# Side-chain changes in a minibinder designed against a Crp/Fnr family regulator

The target was a Crp/Fnr family transcriptional regulator from Neptunomonas, or possibly one domain of it, with the sequence: MASELLNNQLLFTDDSPFSLLNESRRLQLSKDMKSSKLSSGEIIHQAGDTAEGIFCVLSGVVRFSSSDSEGRYTLVQDLLPGDWFGFMGYFGEGTRPQDANALESCHVAFMKGVYLDEILDEYPEIYRSILRQVALYSTDFFDRYFGAVNLSLRTRIAQMLLKVAQWQSTQALNITQTDLASLLGVTREAVGVHLNELQNIGAIELGYKKIKLKDPTLLSAHFS

The starting design was a minibinder of 63 residues: DREELRRRVERYQARLSALFDRLLDDFENAGGESAKAGSRKARKEVEAFLSAQSKLFKAIMNS

Backbone model:
């Protein structure tokens, strides 16, 4: 029953912060997590709630949302099976900074913070993985906020290309246009238009499953 | 002020990069009993950073 409710494969995908745990620790983590089924629209947590642990999406879609104090503006981010969330509330101020709701019927697993603390005492390198997960969500949040108001898609593409170059330590990026579109939350066709523009000015060269930065200064100048 | 928020986000991203590098160095050099001390230091740094991020999210949504 408890093992059936917690799927080891979803908790420990290659992208999981806990992917480096050995089989014994993975089994223990799975036994310590508790899952819940939620109907579309049900609340997982609300902004301001006490953060007592972290979650993983086992099935369905969880929607994060942040609204301004007057309700004029709402930013959303959707979480998919295998995604972990709740680190910022648990480690930050102890309260949830955003709402989390089931967008459709979903399962979520919950890990009590005291157990997470025990894992981190034994595997402190997981703090880097947690920070990476939070950084990805935060960058997406900031890009949606500034992209919706100030930054054009063309500028967002240029910034992302420079970031990928830093992470891969190369100017010959191993990334597809489809991957780039997914990172930016837009269609491949929309990205393609602006990548062609960047190629035309000599900033990049497009190849099969690769993008080569030819003149990164043209990407930086694009920000103005 | 949106330009002030943009500057805060840029400073936040620079701090994130520096924290990531420090955590990498700390864990590559840690061992034995110093690993537990490194874990507590890493936790405090991550807590401080994520608290600042939460405040930045709130500032953005209240602007």
């Amino acid at each position: 029953m408890a093992s059936e409710l917690l799927n080891n494969q979803l908790l420990f995908t290659d992208d999981s912060p806990f992917s480096l745990l050995n089989e014994s620790r993975r089994l223990q983590l799975s036994k310590d997590m508790k899952s819940s089924k939620l109907s579309s629209g049900e609340i997982i947590h609300q902004a301001g709630d006490t953060a007592e642990g972290i979650f993983c999406v086992l099935s369905g879609v969880v929607r994060f949302s942040s609204s301004d104090s007057e309700g004029r503006y709402t930013l959303v981010q959707d979480l998919l099976p295998g995604d972990w969330f709740g680190f910022m509330g648990y480690f930050g101020e102890g309260t949830r900074p955003q709402d989390a709701n089931a967008l459709e019927s979903c399962h979520v697993a919950f890990m009590k913070g005291v157990y997470l603390d025990e894992i981190l005492d034994e595997y402190p390198e997981i703090y880097r993985s947690i920070l990476r997960q939070v950084a990805l969500y935060s960058t997406d949040f900031f890009d949606r906020y500034f992209g919706a108001v100030n930054l054009s898609l063309r500028t967002r593409i240029a910034q992302m290309l420079l970031k990928v170059a830093q992470w891969q330590s190369t100017q010959a990026l191993n990334i597809t246009q489809t991957d780039l579109a997914s990172l930016l939350g837009v269609t491949r066709e929309a990205v393609g238009v602006h990548l062609n523009e960047l190629q035309n000015i000599g900033a990049i060269e497009l190849g099969y499953k690769k993008i080569k930065l030819k003149d990164p200064t043209l990407l930086s100048a694009h920000f103005s | 002020d949106r330009e002030e928020l943009r500057r805060r986000v840029e400073r936040y991203q620079a701090r994130l990069s520096a924290l990531f590098d420090r955590l990498l160095d700390d864990f590559e050099n840690a061992g034995g009993e110093s690993a537990k001390a490194g874990s507590r230091k890493a936790r405090k740094e991550v807590e401080a950073f994520l608290s600042a991020q939460s405040k930045l999210f709130k500032a953005i949504m209240n602007s």

The site was largely helical. On the target, F87, M88, F91, Y127, L131 and V134 offered a hydrophobic surface, while the stretch from D117 to R128 carried several charged side chains around P124. Further along the chain lay the aromatic residues F141, F142, Y145 and F146, and strand and loop residues such as S66, S69 and E93 completed the site. The binder consisted mainly of two helices, called helix 1 and helix 2 below.

All structures and outcomes described here were predicted by computation rather than measured, and real binding may differ.

## 1. A35→S

The takeaway for A35→S, in helix 2 of the binder, was that predicted binding improved. The starting design could not be placed on the target with confidence, so the alanine had no reliable contacts to compare, and the serine made no consistent contact with the target in this mutant. Serine adds a hydroxyl group with little extra bulk, which generally suits an exposed position, but the contacts did not explain the gain. The change was kept, and this mutant became the best design so far.

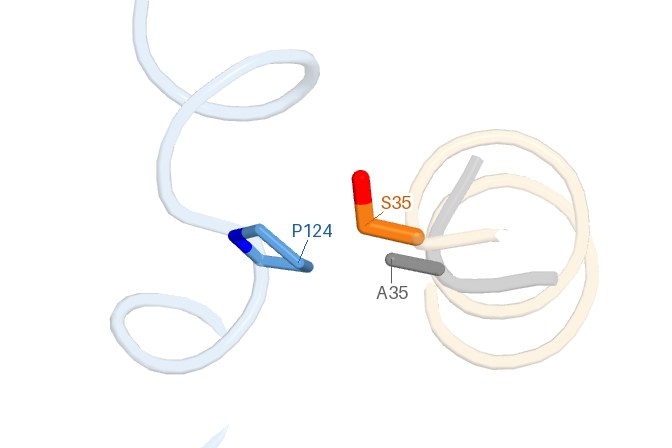
The binder's A35→S change near target P124, with the old side chain in gray, the new one in orange and the target's residues in blue. Throughout, dashed lines are the polar contacts of just the one model drawn; some don't hold up in repeat predictions, and the text doesn't count them.

## 2. R43→F

R43→F, also in helix 2, probably impaired binding, according to the prediction. The arginine had lain against target F91 and Y127 and formed a salt bridge with target D117. With phenylalanine in its place, the binder no longer had a dependable position on the target.

Arginine can serve a mixed surface because its long aliphatic stem rests against aromatic rings while its charged tip pairs with a carboxylate. Phenylalanine could offer only the hydrophobic part, and in a more rigid shape, which may account for the loss. The change was discarded.

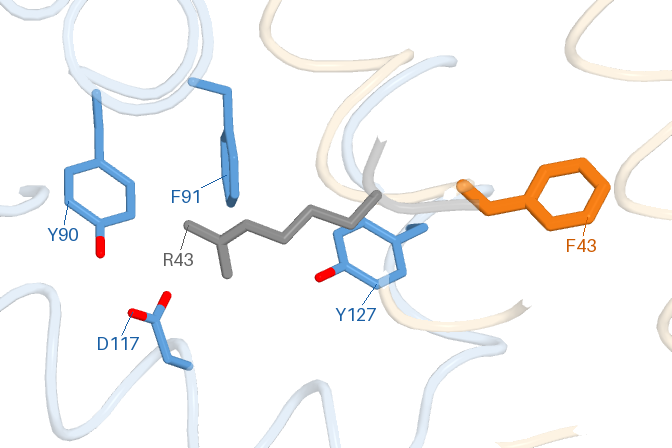
R43→F, with the mutant laid onto the earlier design's pose, beside target Y90, F91, D117 and Y127.

## 3. F49→M

With F49→M, the binder was predicted to grip the target far better. The phenylalanine, in helix 2, had touched target L131, whereas the methionine had no persistent partner on the target. The gains appeared elsewhere: binder V46 met target L131, binder L50 met target M88, and binder N62 formed a hydrogen bond to the backbone of target S69. Binder F20, meanwhile, lost its contact with L131.

One reading is that the bulky ring had held helix 2 away from the hydrophobic surface, and that a slimmer, more flexible side chain let its neighbours settle. A residue can thus touch the target and still be worth replacing. The best design so far now carried A35→S + F49→M.

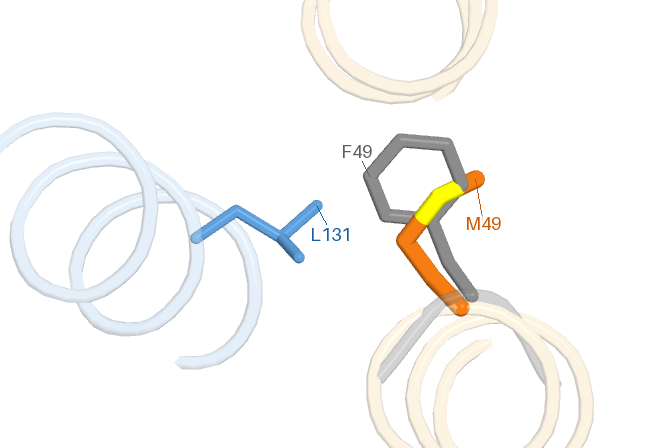
F49→M shown with target L131.

## 4. L24→W

The L24→W mutant looked level with the best design so far in predicted binding. The leucine, in helix 1, had rested against target R128, and the tryptophan did the same. Binder L23 gained a contact with target Y127, while binder M61 lost one with target S66. An indole ring can interact favourably with arginine, but here the larger side chain found no new partner and brought no evident advantage. Leucine was retained.

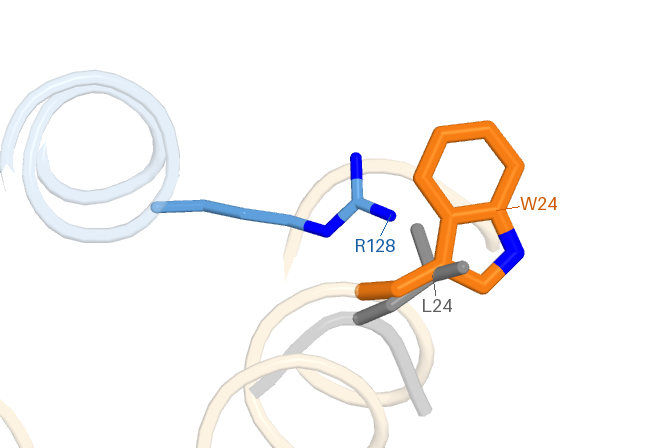
L24→W shown with target R128.

## 5. V9→S

For V9→S, the conclusion was that computed binding held steady. The valine, early in helix 1, had sat against target F142 and F146, and the serine still reached both. Binder Q13 gained a hydrogen bond to target T139 and binder I60 a contact with target F146, but binder M61 parted from target S66 and binder N62 lost its hydrogen bond to the target's S69 backbone.

A small polar residue would normally be a poorer match for aromatic rings. Either this position contributed little, or the shifts elsewhere offset the cost. The change was not carried forward.

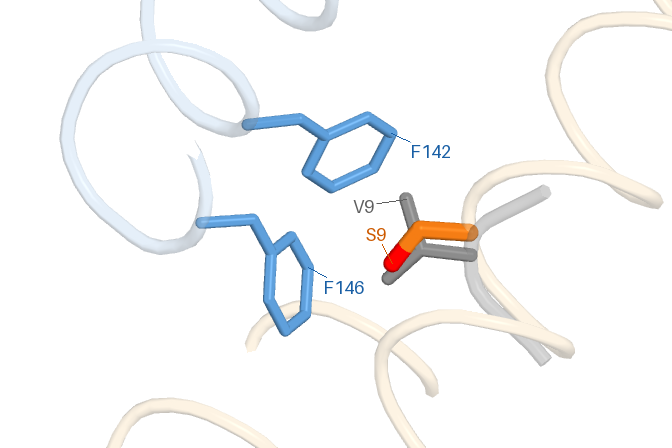
V9→S beside target F142 and F146.

## 6. R43→Q

R43→Q was predicted to impair binding severely. Where the arginine of helix 2 had engaged target F91, Y127 and D117, the glutamine mutant could not be positioned reliably at all. Glutamine is polar and flexible, but it is shorter than arginine and uncharged. Since neither an aromatic nor a neutral polar replacement sufficed, the salt bridge to D117, together with the reach needed to make it, was the likeliest reason for the value of binder R43. Arginine stayed.

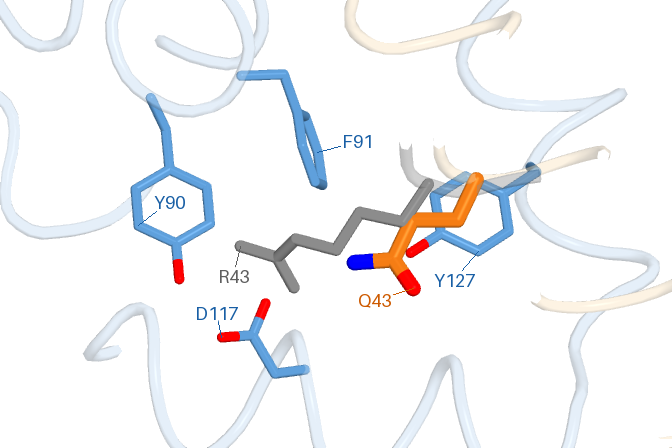
R43→Q among target Y90, F91, D117 and Y127.

## 7. V46→A

With V46→A, the binder's modelled grip on the target was far worse. The valine, in the middle of helix 2, had lain against target Y127 and L131, and the alanine remained in touch with both. Elsewhere, binder L50 lost contact with target F87, and the hydrogen bonds from binder S51 to target E93 and from the backbone of binder F20 to target R128 disappeared. A new hydrogen bond between binder Q53 and target S138 and a salt bridge between binder K58 and target E93 did not compensate.

Alanine presumably filled less of the hydrophobic space than the branched valine, allowing the helix to shift. Touching the same residues did not amount to fitting them equally well, and valine was retained.

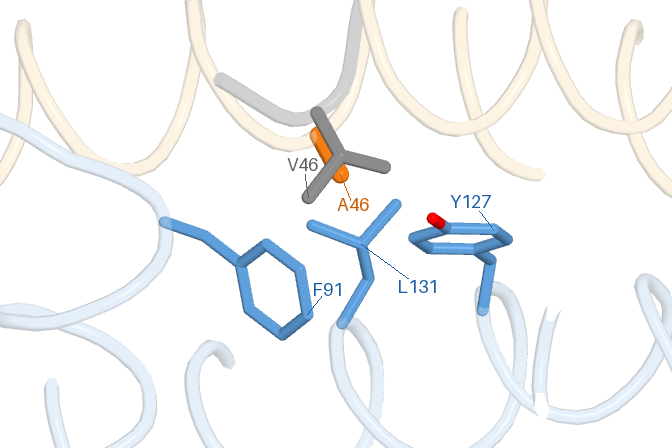
V46→A with target F91, Y127 and L131.

## 8. R2→F

On balance, the R2→F mutant looked no better and no worse in the prediction. At the start of helix 1, the arginine had leaned on target Y145 and F146 and donated a hydrogen bond to the Y145 backbone. Phenylalanine kept both aromatic partners but could not make that bond. Contact between rings may have made up the difference, or a hydrogen bond so near the end of the binder may have been worth little. The change was not adopted.

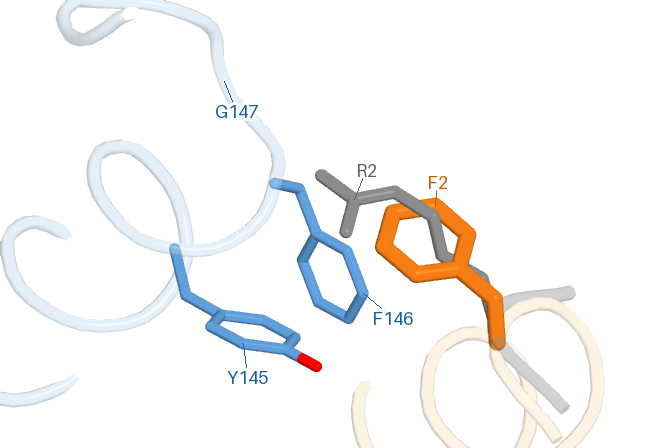
R2→F next to target Y145, F146 and G147.

## 9. L50→Y

The result for L50→Y was that predicted binding deteriorated sharply. The leucine, one turn along helix 2 from binder V46, had nestled among target F87, M88, F91 and V134. Tyrosine kept these partners, reached target I130 and formed a hydrogen bond to its backbone. Binder L16 and M49 also gained contacts, with target V134 and L131 respectively. However, binder S51 left target G92, binder M61 left target F141, and binder R2 lost its hydrogen bond to the target's Y145 backbone.

Losses at both ends of the binder suggested that the larger ring was accommodated only by disturbing the wider interface, and placing a hydroxyl group in hydrophobic surroundings may have added to the cost. The mutant was set aside despite its new local contacts.

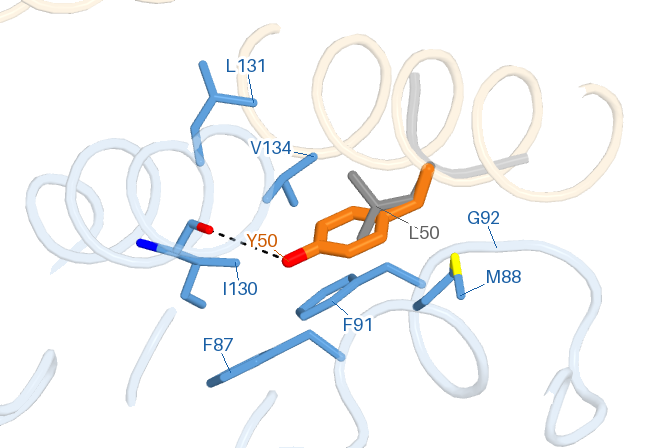
L50→Y among target F87, M88, F91, G92, I130, L131 and V134.

## 10. G38→R

G38→R probably improved binding, as modelled. The glycine, near the start of helix 2, had made no lasting contact with the target, whereas the arginine extended to target P124. Its long side chain plausibly covered surface that had gone unused, and replacing glycine also tends to stabilise a helix. A positive charge might suit this acidic part of the target as well, although no salt bridge from the new arginine was seen. The change was kept, so the best design so far became A35→S + G38→R + F49→M.

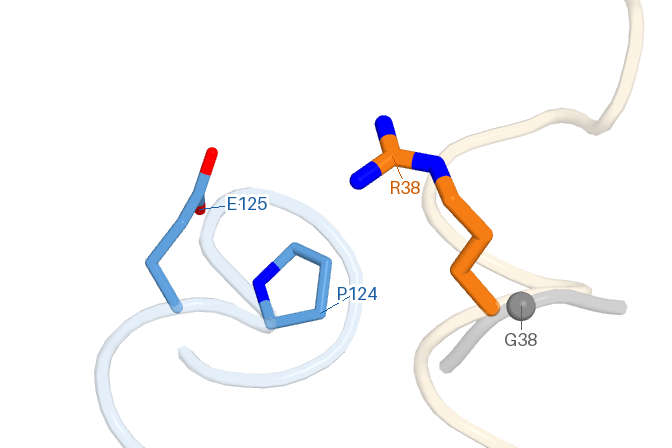
G38→R beside target P124 and E125.

## 11. S39→M

With S39→M, the binder was expected to hold the target far less well. The serine, in helix 2, had sat against target D121 and formed hydrogen bonds to that residue and to the backbone of target L120. Methionine made neither bond and touched target P124 instead. Binder R38 lost its own contact with P124, binder A42 separated from target Y127, and binder N62 lost its hydrogen bond to the target's S69 backbone.

The position appeared to need a small polar side chain able to approach the target's main chain closely. A long hydrophobic one probably displaced its neighbours as well as giving up the hydrogen bonds. Serine was retained.

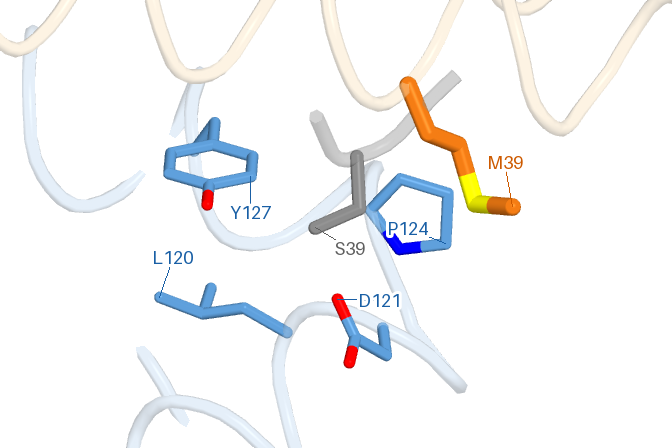
S39→M with target L120, D121, P124 and Y127.

## 12. L50→E

The L50→E mutant looked like a large step backward in predicted binding. The leucine's contacts with target F87, M88, F91 and V134 vanished, and the glutamate found no stable partner. The adjacent binder S51 lost both its contact with target G92 and its hydrogen bond to target E93, and binder R2 lost a hydrogen bond to target Y145.

Burying a carboxylate among hydrophobic side chains is costly, which probably explained its failure to engage them. Together with the tyrosine mutant, this pointed to a need for a side chain both nonpolar and moderate in size at this point in helix 2. Leucine stayed.

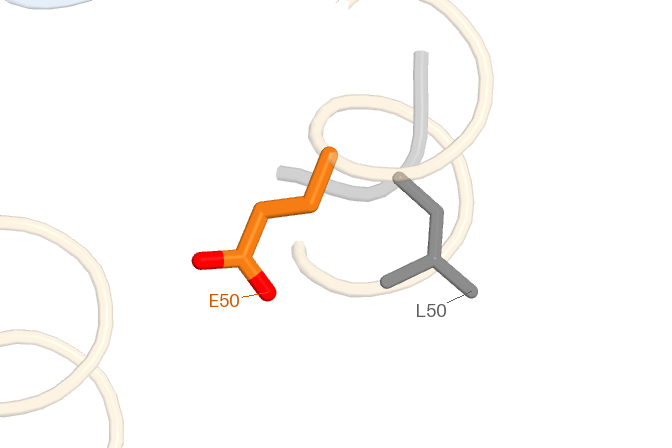
L50→E, with the old binder laid onto the new pose and no target residue close enough to be drawn.

## 13. F27→D

The takeaway for F27→D was that modelled binding stayed about the same. The phenylalanine, late in helix 1, had rested on target P124 and E125. Aspartate kept the E125 contact, gave up P124 and formed a salt bridge with target R128, while the backbone of binder F20 lost its hydrogen bond to that arginine. This charged region seemed to allow a hydrophobic contact to be traded for an ionic one, in contrast to the surface around binder L50. With no net gain, the change was not kept.

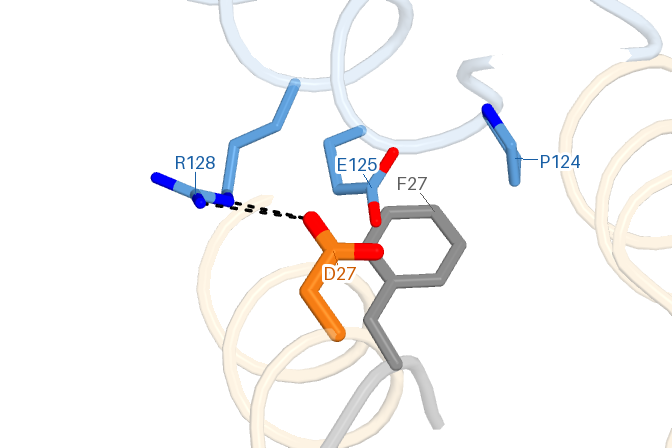
F27→D near target P124, E125 and R128.

## 14. R6→L

R6→L made no appreciable difference to predicted binding. Both the arginine and the leucine lay against target F146 from helix 1, which suggested that a nonpolar stretch of side chain was enough here and that the charge was dispensable. Contacts of binder S51 with target G92 and of binder Q53 with target S138 were lost without evident penalty. The best design so far was left as it was.

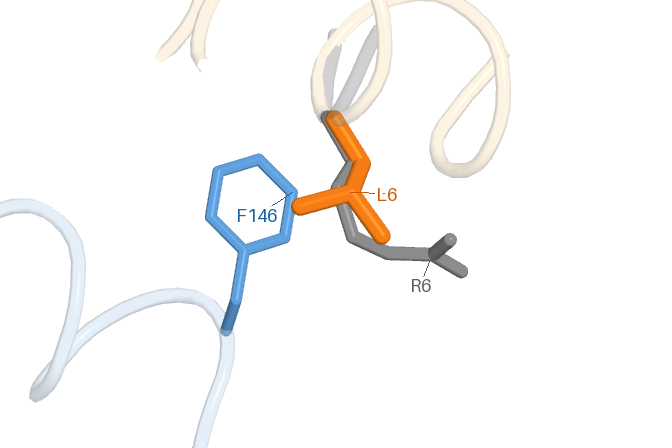
R6→L beside target F146.

## 15. K58→N

With K58→N, the binder was computed to grip the target about as well as before. Neither the lysine nor the asparagine, late in helix 2, made regular contact with the target. The outcome was consistent with a side chain outside the working interface, where shortening it and removing its charge mattered little. Lysine was retained.

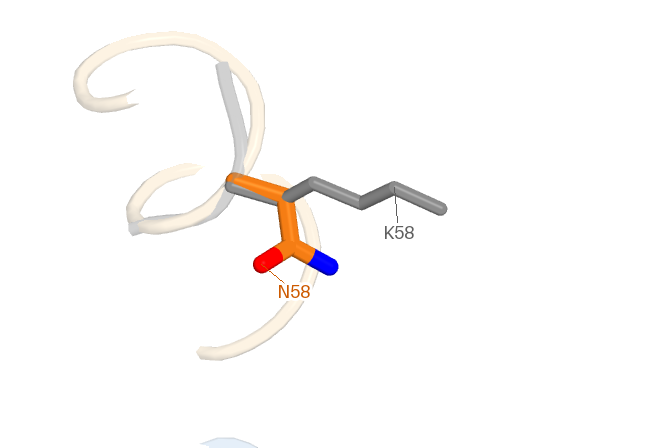
K58→N, with no target residue near enough to be drawn.

## The final design and what the target favoured

The best design overall carried A35→S + G38→R + F49→M and had the sequence: DREELRRRVERYQARLSALFDRLLDDFENAGGESSKARSRKARKEVEAMLSAQSKLFKAIMNS

It was predicted to bind far better than the starting design, and its interface was modelled with confidence. F49→M had given the largest step. In this complex binder S35 lay against target E122 and P124, with binder R38 also reaching P124.

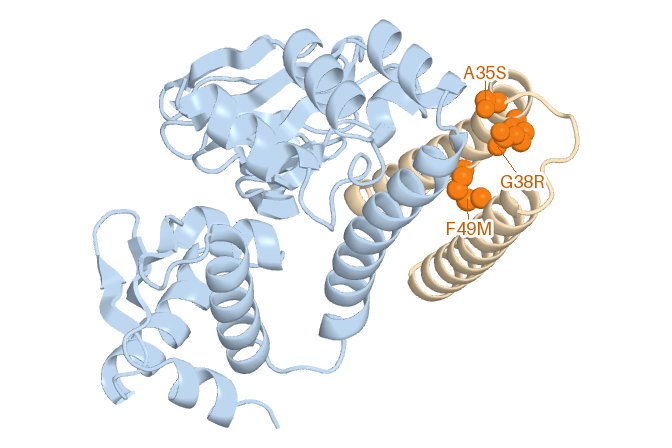
The whole final complex, with the target in pale blue, the binder in pale orange and the side chains that differ from the start as orange spheres.

The predictions favoured a binder anchored through helix 2. Binder position 39 called for a small hydrogen-bonding residue facing target L120 and D121, and position 43 for a long, positive side chain that could cross target F91 and Y127 and pair with D117. Positions 46 and 50 were best served by valine and leucine, aliphatic residues apparently sized to the target's hydrophobic surface. Around these anchors, serine was preferred to alanine at 35, arginine to glycine at 38, and methionine to phenylalanine at 49.

Binder positions 2, 6, 9, 24, 27 and 58 each tolerated the one replacement tried, without benefit. Binder L16, F20, F57, I60 and M61 also lined the interface, but their preferences went untested. The changes to avoid, on these predictions, were a long hydrophobic residue at 39, the loss of arginine at 43, a smaller side chain at 46, and either a large polar ring or a negative charge at 50.